A binder for this helix-turn-helix protein from Alphaproteobacteria has to meet several kinds of chemistry at once. The site combines a helical patch of alanines and leucines, a border of basic side chains, and a strand with acidic neighbours whose backbone offers hydrogen bonds. All structures and binding effects here are computed predictions, not laboratory measurements.

Target sequence: MLTAKQIRAARALLGWSQADLATVTKLSVPTIKRMEGPRGPDSSTAANVAAVQRALEDADVQFIAEGELSPDGGVGVRLRKEKPNAV

Starting minibinder, 87 residues: SKSLKNLNITFILGEGEEPQPIAPEGNGVEIIERSGDKVRRVRLKKDVSIENLEKMKKNFEEIAKEDPQFKKLAEAAEKLIKKLKSQ

A model of the two together, with the target as the first chain:
Amino acid sequence: MLTAKQIRAARALLGWSQADLATVTKLSVPTIKRMEGPRGPDSSTAANVAAVQRALEDADVQFIAEGELSPDGGVGVRLRKEKPNAV
Amino acid sequence: SKSLKNLNITFILGEGEEPQPIAPEGNGVEIIERSGDKVRRVRLKKDVSIENLEKMKKNFEEIAKEDPQFKKLAEAAEKLIKKLKSQ
Repeated sequence: MLTAKQIRAARALLGWSQADLATVTKLSVPTIKRMEGPRGPDSSTAANVAAVQRALEDADVQFIAEGELSPDGGVGVRLRKEKPNAV
Repeated sequence: SKSLKNLNITFILGEGEEPQPIAPEGNGVEIIERSGDKVRRVRLKKDVSIENLEKMKKNFEEIAKEDPQFKKLAEAAEKLIKKLKSQ
């Protein structure tokens, strides 16, 4: 469910270090490092993973999974300006 | 101090082409992870400032030490920041 890459992405968006995430979740920094490591959240207890997910969602992060096929593309950034109020 | 008005920022992580368009929910920033034919989206639903982008860039650089895919996100963030400062 939650992946190491998702945890890294989420805290990066928030501007949080691993230490910040550890403080918010009341987990140790080594525990956060293991969740972001090669084995990912499977290296930790379900309770610890839930605490991390809850902390990120409480900070207004949304995890959205899409299973549909998408065109291939590269790494990068896209800007999209929000339109003014509907015409 | 200044939030970027009417802007949704999308960082694209992983191999592949651009994902299918999805209507944004107001101002925000997201990272889209592509893995084969699957797409996962992590979104922060908050107003974004250049200060926030600089913090994101620093986090992308730190994460890139262990996950090289984030190096390109750091580069993209830097280019975006420069573009926005030149407006």

Target residues are always labelled as such; all others belong to the binder. Each design is made from the incumbent, the best design so far, and its substitutions carry forward only if it takes the incumbent's place.

Given G16Q+V42M+L73Q, the design is expected to bind less well than the starting incumbent. M42, in the fourth strand, meets the same target residues as valine: Q6, A9, A10 and F63. Nearby, however, target E66 loses its backbone hydrogen bond with V39 and its salt bridge with R41. Q16 only grazes target P71, and position 73, in the second helix, has no lasting contact as either residue. Methionine may crowd the strand, or glutamine may unsettle the helix; the effects cannot be separated.

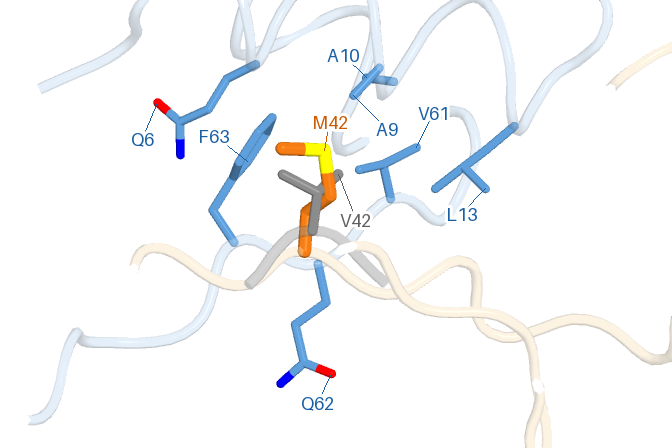
V42M among target Q6, A9, A10 and F63, with the old side chain gray, the new one orange and target residues blue. Throughout, dashed lines are the polar contacts of just the one model drawn; some don't hold up in repeat predictions, and the text doesn't count them.

Here F11T+A23Y+R43W sharply lowers predicted binding. In the first strand, the ring of F11 rests against target V77, whereas T11 makes a backbone hydrogen bond with target G76 instead. W43 keeps the fourth strand's backbone bond to target Q62 and also leans on that residue, while Y23 finds no partner and V42 loses target A9. Lost nonpolar contact is a plausible cause, though no single substitution can be blamed.

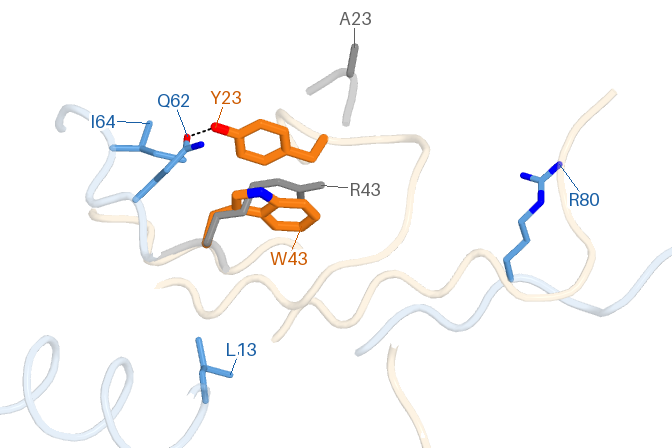
R43W and A23Y with target L13, Q62, I64 and R80.

With G16N+I31M+V39H, the modelled binder is likely much looser than the incumbent. I31, in the third strand, covers target A9 and L13, but methionine reaches only the alanine. H39 gives up the loop's backbone bond to target E66, and N16 merely brushes target G74. The binder's own E66 also loses its salt bridge to target R8, and F70 leaves target K5, suggesting a weaker hold on the target helix.

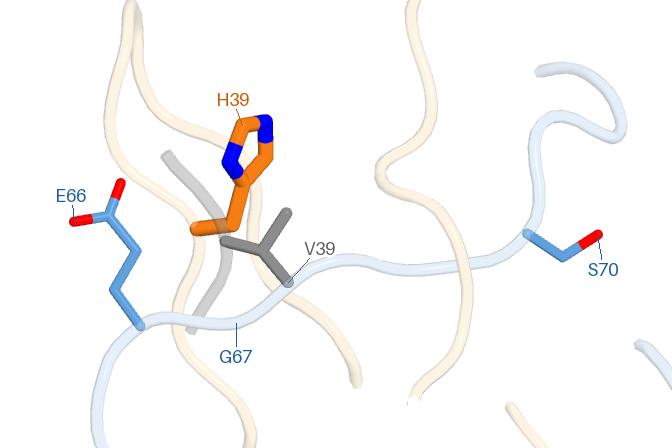
V39H beside target E66, G67 and S70.

Our calculations indicate that E18K is about neutral toward complex formation. Reversing this loop charge removes a salt bridge with target R78 and leaves a glancing contact with target G73. New backbone bonds from P24 and G26 to target R80 and E82 may compensate, although K45 loses its bond to target D60. The salt bridge seems dispensable, but the incumbent keeps E18.

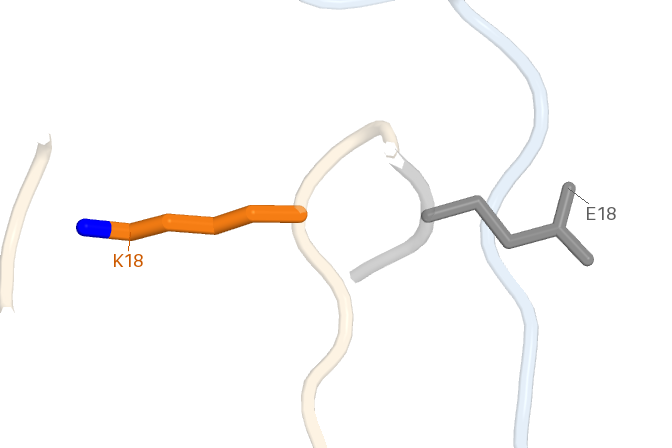
E18K with the old binder laid onto the new pose and no target residue close enough to draw.

R34V may leave the binder about as potent as the incumbent, by prediction. Arginine at this third-strand position has no stable partner, while valine lies against target L69, as P19 now does too. The added nonpolar contact brings no evident gain and is not retained.

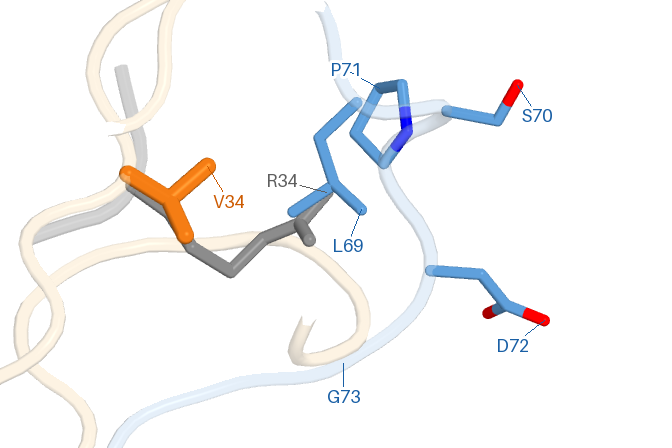
R34V near target L69, S70 and P71.

N59Q appears to improve computed binding, and this design becomes the incumbent. In the first helix, N59 sits against target A12 and G15 and hydrogen-bonds to the backbone of target W16. Glutamine bonds to target R11 instead and lies along target A12, G15, W16 and S17. Its extra methylene probably lets the amide reach a new partner while covering more of the turn that ends the target helix.

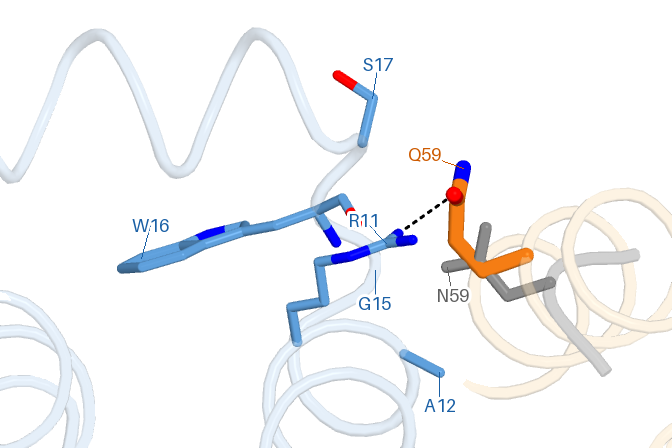
N59Q with target R11, A12, G15, W16 and S17.

Given K46R, the design is expected to roughly equal the new incumbent in binding. Lysine, in the loop after the fourth strand, only skims target A59 and D60. Arginine hydrogen-bonds to the backbone of the first and forms a salt bridge with the second. The cost of taking these polar groups out of water may cancel the benefit, and the incumbent is unchanged.

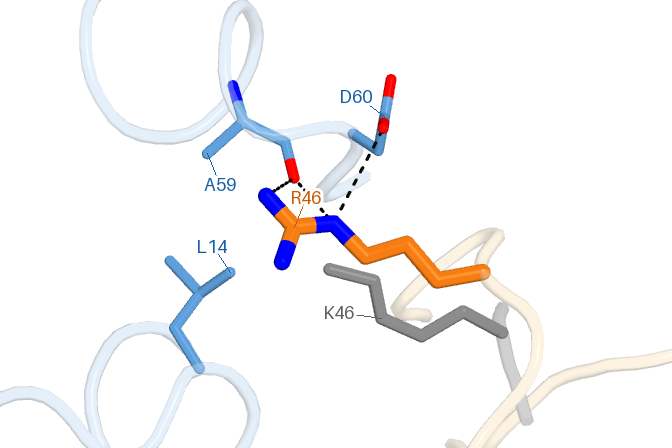
K46R beside target L14, A59 and D60.

Here I12H+L13A+R41A+V42L lowers predicted binding. In the first strand, H12 loses a faint contact with target G76, and A13 no longer reaches target K5. A41 preserves the backbone bond to target I64, while L42 exchanges target Q6 for target V61. The binder shifts, and T10 loses its backbone bond to target R78. Either the trimmed side chains or the extra bulk at position 42 could contribute.

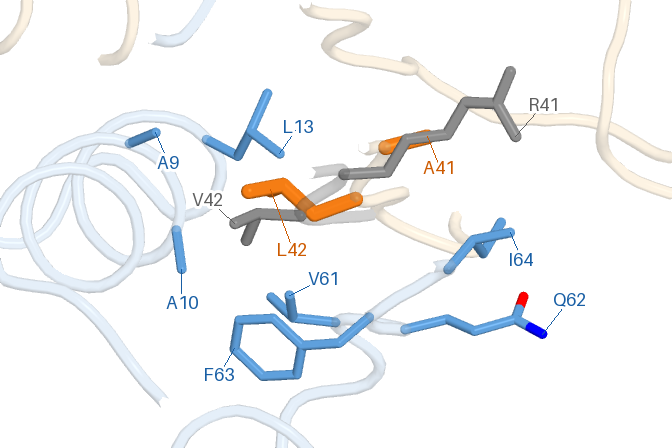
V42L and R41A with target A9, A10, L13, V61, F63 and I64.

With N52H, modelled binding is likely on par with the incumbent, which stays. Asparagine at this first-helix position makes no lasting contact; histidine hydrogen-bonds to the backbone of target L13 and touches target L14. R40 meanwhile loses target T3, so the changes may offset each other.

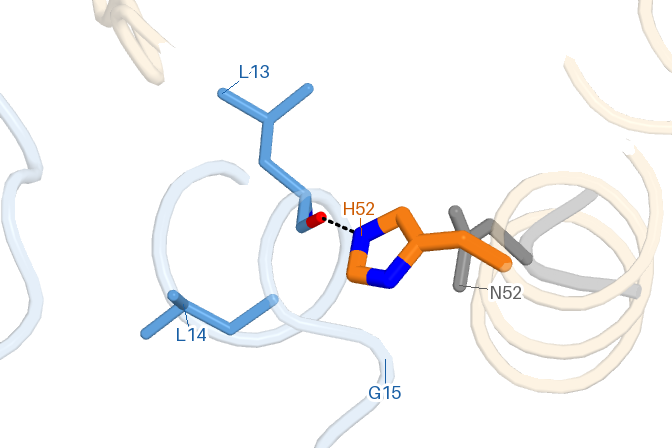
N52H next to target L13, L14 and G15.

Our calculations indicate that K38A+R41P+K45E disfavors complex formation. A38 gains contact with target E66, and P41 keeps a backbone bond to target I64 while adding target L69. E45, however, loses the backbone bond to target D60, perhaps because it brings one acidic side chain near another. V42 also parts from target L13, and D67 loses its salt bridge to target R8.

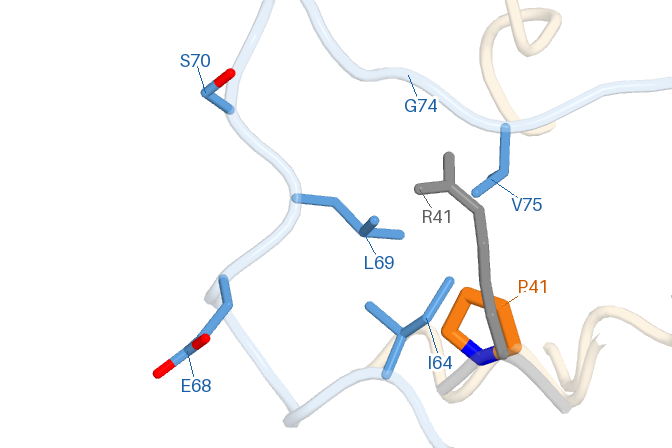
R41P with target I64, E68 and L69.

L7I+D37K+V39E+K46R may leave predicted potency level with the incumbent's, and the set is not kept. I7 loses leucine's contact with target K81, and position 37 stays unengaged. R46 again binds target A59 and D60. E39 gains a backbone bond with target E66 but places like charges close together, so gains and penalties plausibly balance.

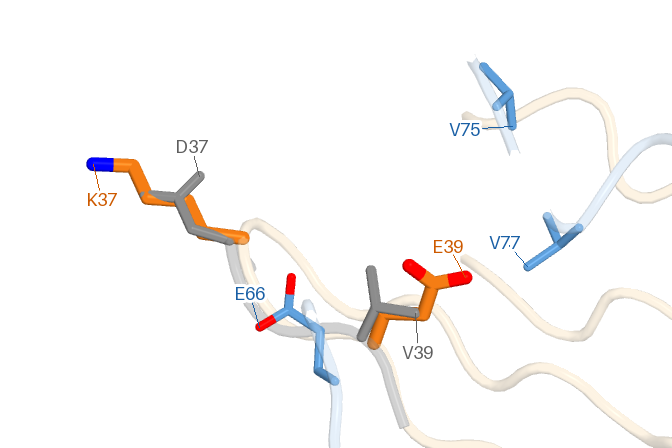
V39E and D37K with target E66, V75 and V77.

P21Y+K45S+K55L+I63Y appears to impair computed binding. In the first helix, Y63 retains isoleucine's contacts with target R8 and R11, adds target A12 and bonds to the backbone of target R8. Neither Y21 nor L55 engages the target. S45 loses the backbone bond to target D60, and N8 loses its own to target R80. These and other losses may outweigh whatever tyrosine adds.

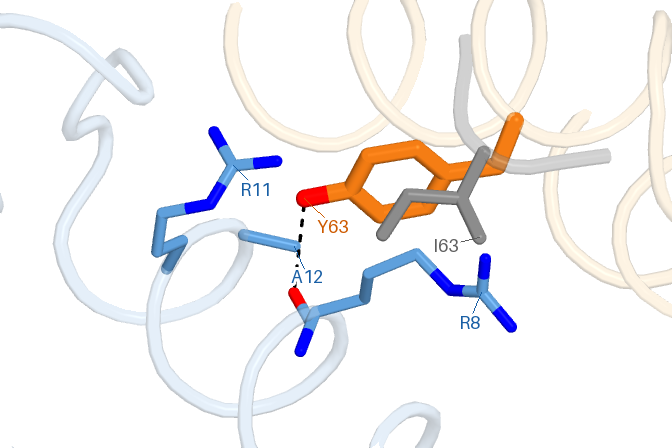
I63Y against target R8, R11 and A12.

Given P21A, the design is expected to bind about as well as the incumbent, and proline stays. Neither residue at this loop position holds the target, yet the binder shifts and the backbone bonds from N8 and T10 to target R80 and R78 disappear. This suggests that the first strand's backbone pairing is not essential.

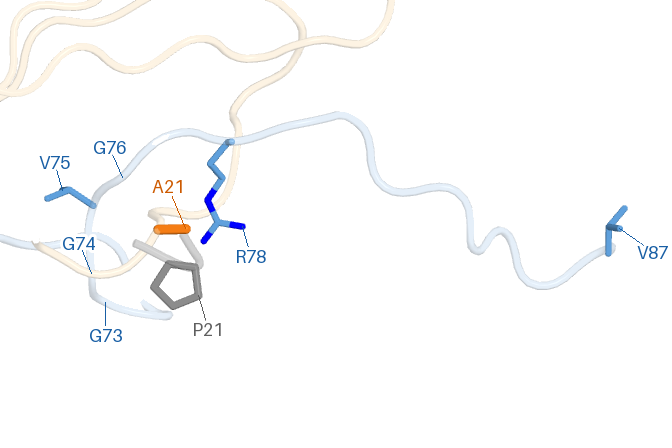
P21A near target G73, G74, V75, G76 and R78.

Here N8R+P24L+S35D+K46R raises predicted binding, and all four substitutions pass into the incumbent. R8 only grazes target R80, where asparagine made a backbone bond, and positions 24 and 35 have no stable contacts before or after. R46 forms its usual bonds with target A59 and D60, but it is neutral when tried alone. The contacts do not explain the gain.

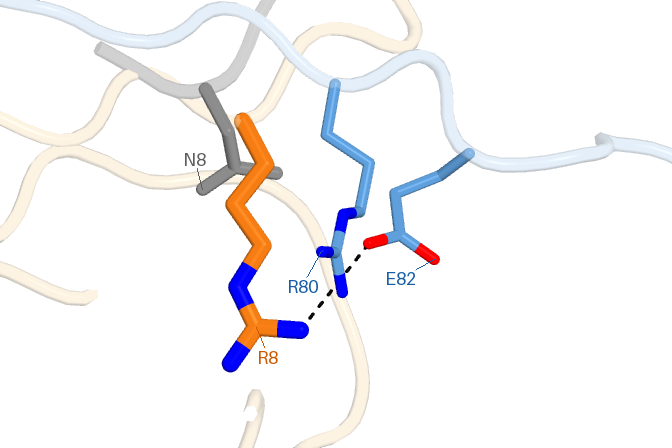
N8R beside target R80 and E82.

With K38E, the modelled binder is likely about as tight as the incumbent, which keeps its lysine. K38 lies against target E66, whereas glutamate scarcely reaches it, as might be expected of like charges. This loop contact apparently contributes little.

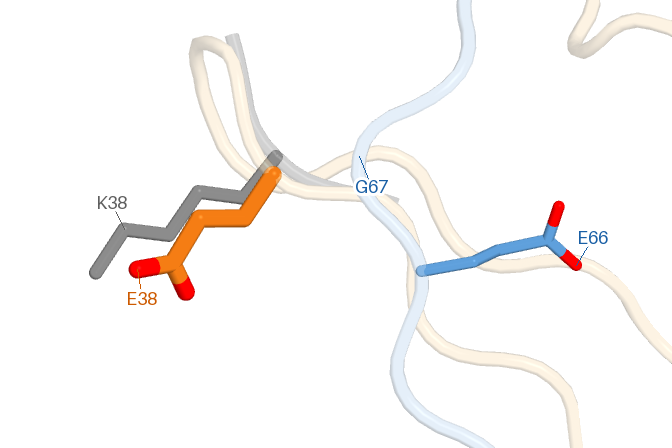
K38E near target E66 and G67.

Our calculations indicate that L13K+E18S+K38Y+Q69M strongly disfavors complex formation. Target K5 loses both its contact with the binder's L13 and its hydrogen bond from Q69 in the second helix. S18 remains unengaged, and Y38 stays against target E66. The binder shifts: V29 and I31 leave the patch formed by target A9 and L13, and I9 takes their place. Putting a positive charge near target K5 while removing that residue's polar partner could drive the rearrangement.

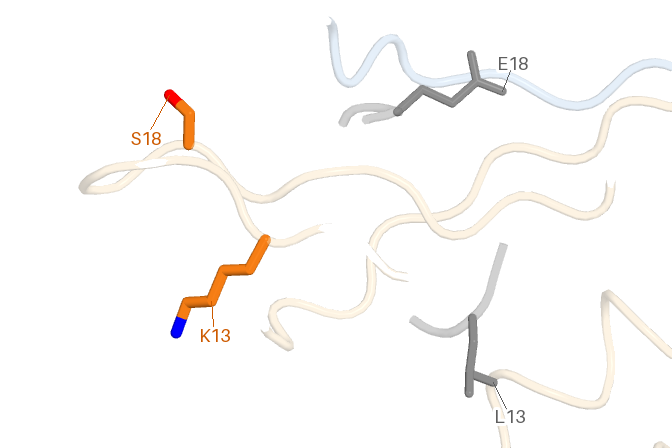
E18S and L13K with the old binder laid onto the new pose and no target residue close enough to draw.

A23L+V39P+K83I may render the binder more potent, according to the prediction, and this design becomes the incumbent. L23, in the second strand, reaches target K81, which alanine does not. P39 gives up valine's backbone bond to target G67 and its contact with target L69, and position 83 stays off the interface. The pose shifts, and Q59 regains target S17. Leucine against the lysine's hydrocarbon stem or a stiffer loop could help, but neither is tested alone.

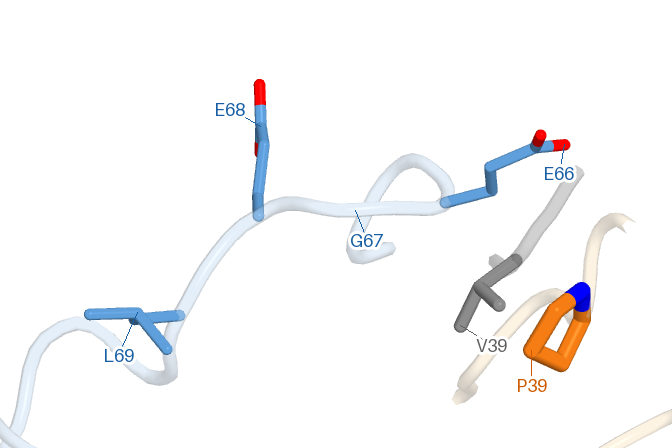
V39P with target E66, G67, E68 and L69.

N27I appears to impair computed binding and is not kept. Neither residue at this loop position makes a lasting target contact, though Q59 loses target S17. The effect is presumably indirect, since asparagine accommodates turn geometries that branched isoleucine resists.

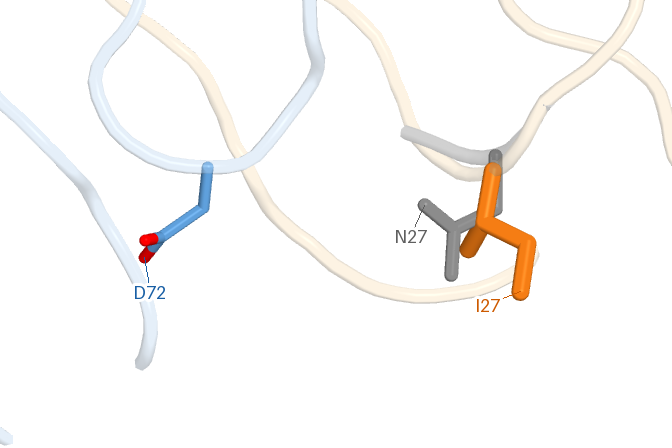
N27I with target D72.

The best design overall carries N8R+A23L+P24L+S35D+V39P+K46R+N59Q+K83I. It is predicted to bind far better than the start, and its interface is modelled with confidence.

Final sequence: SKSLKNLRITFILGEGEEPQPILLEGNGVEIIERDGDKPRRVRLKRDVSIENLEKMKKQFEEIAKEDPQFKKLAEAAEKLIKILKSQ

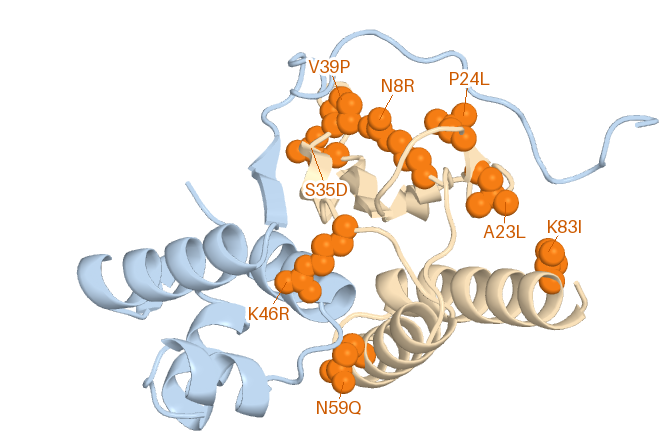
The whole final complex, with the target pale blue, the binder pale orange and side chains that differ from the start as orange spheres.

The predictions favor a binder that pairs with the target strand while covering the adjacent helix. The backbones of R41, R43 and K45 bond to target I64, Q62 and D60. Nonpolar V29, I31, V42, L44, M56, F60 and F70 cover the patch of target A9, A10, A12, L13 and L14. At the basic border, acidic D67 pairs with target K5 and R8, polar Q69 and nonpolar L13 meet target K5, and I63 lies along target R8 and R11. Glutamine at position 59 is the one gain traced to a single substitution; L23, P39 and R46 are favored only as members of sets.

The predictions disfavor isoleucine at position 27, along with sets that enlarge V42, replace K45 or the binder's L13, or pull I31 off target L13, although the individual culprits in those sets are uncertain. Extra contacts at the rim often change little, so the favored course is to preserve the nonpolar cover, the fourth strand's pairing and the partners of target K5.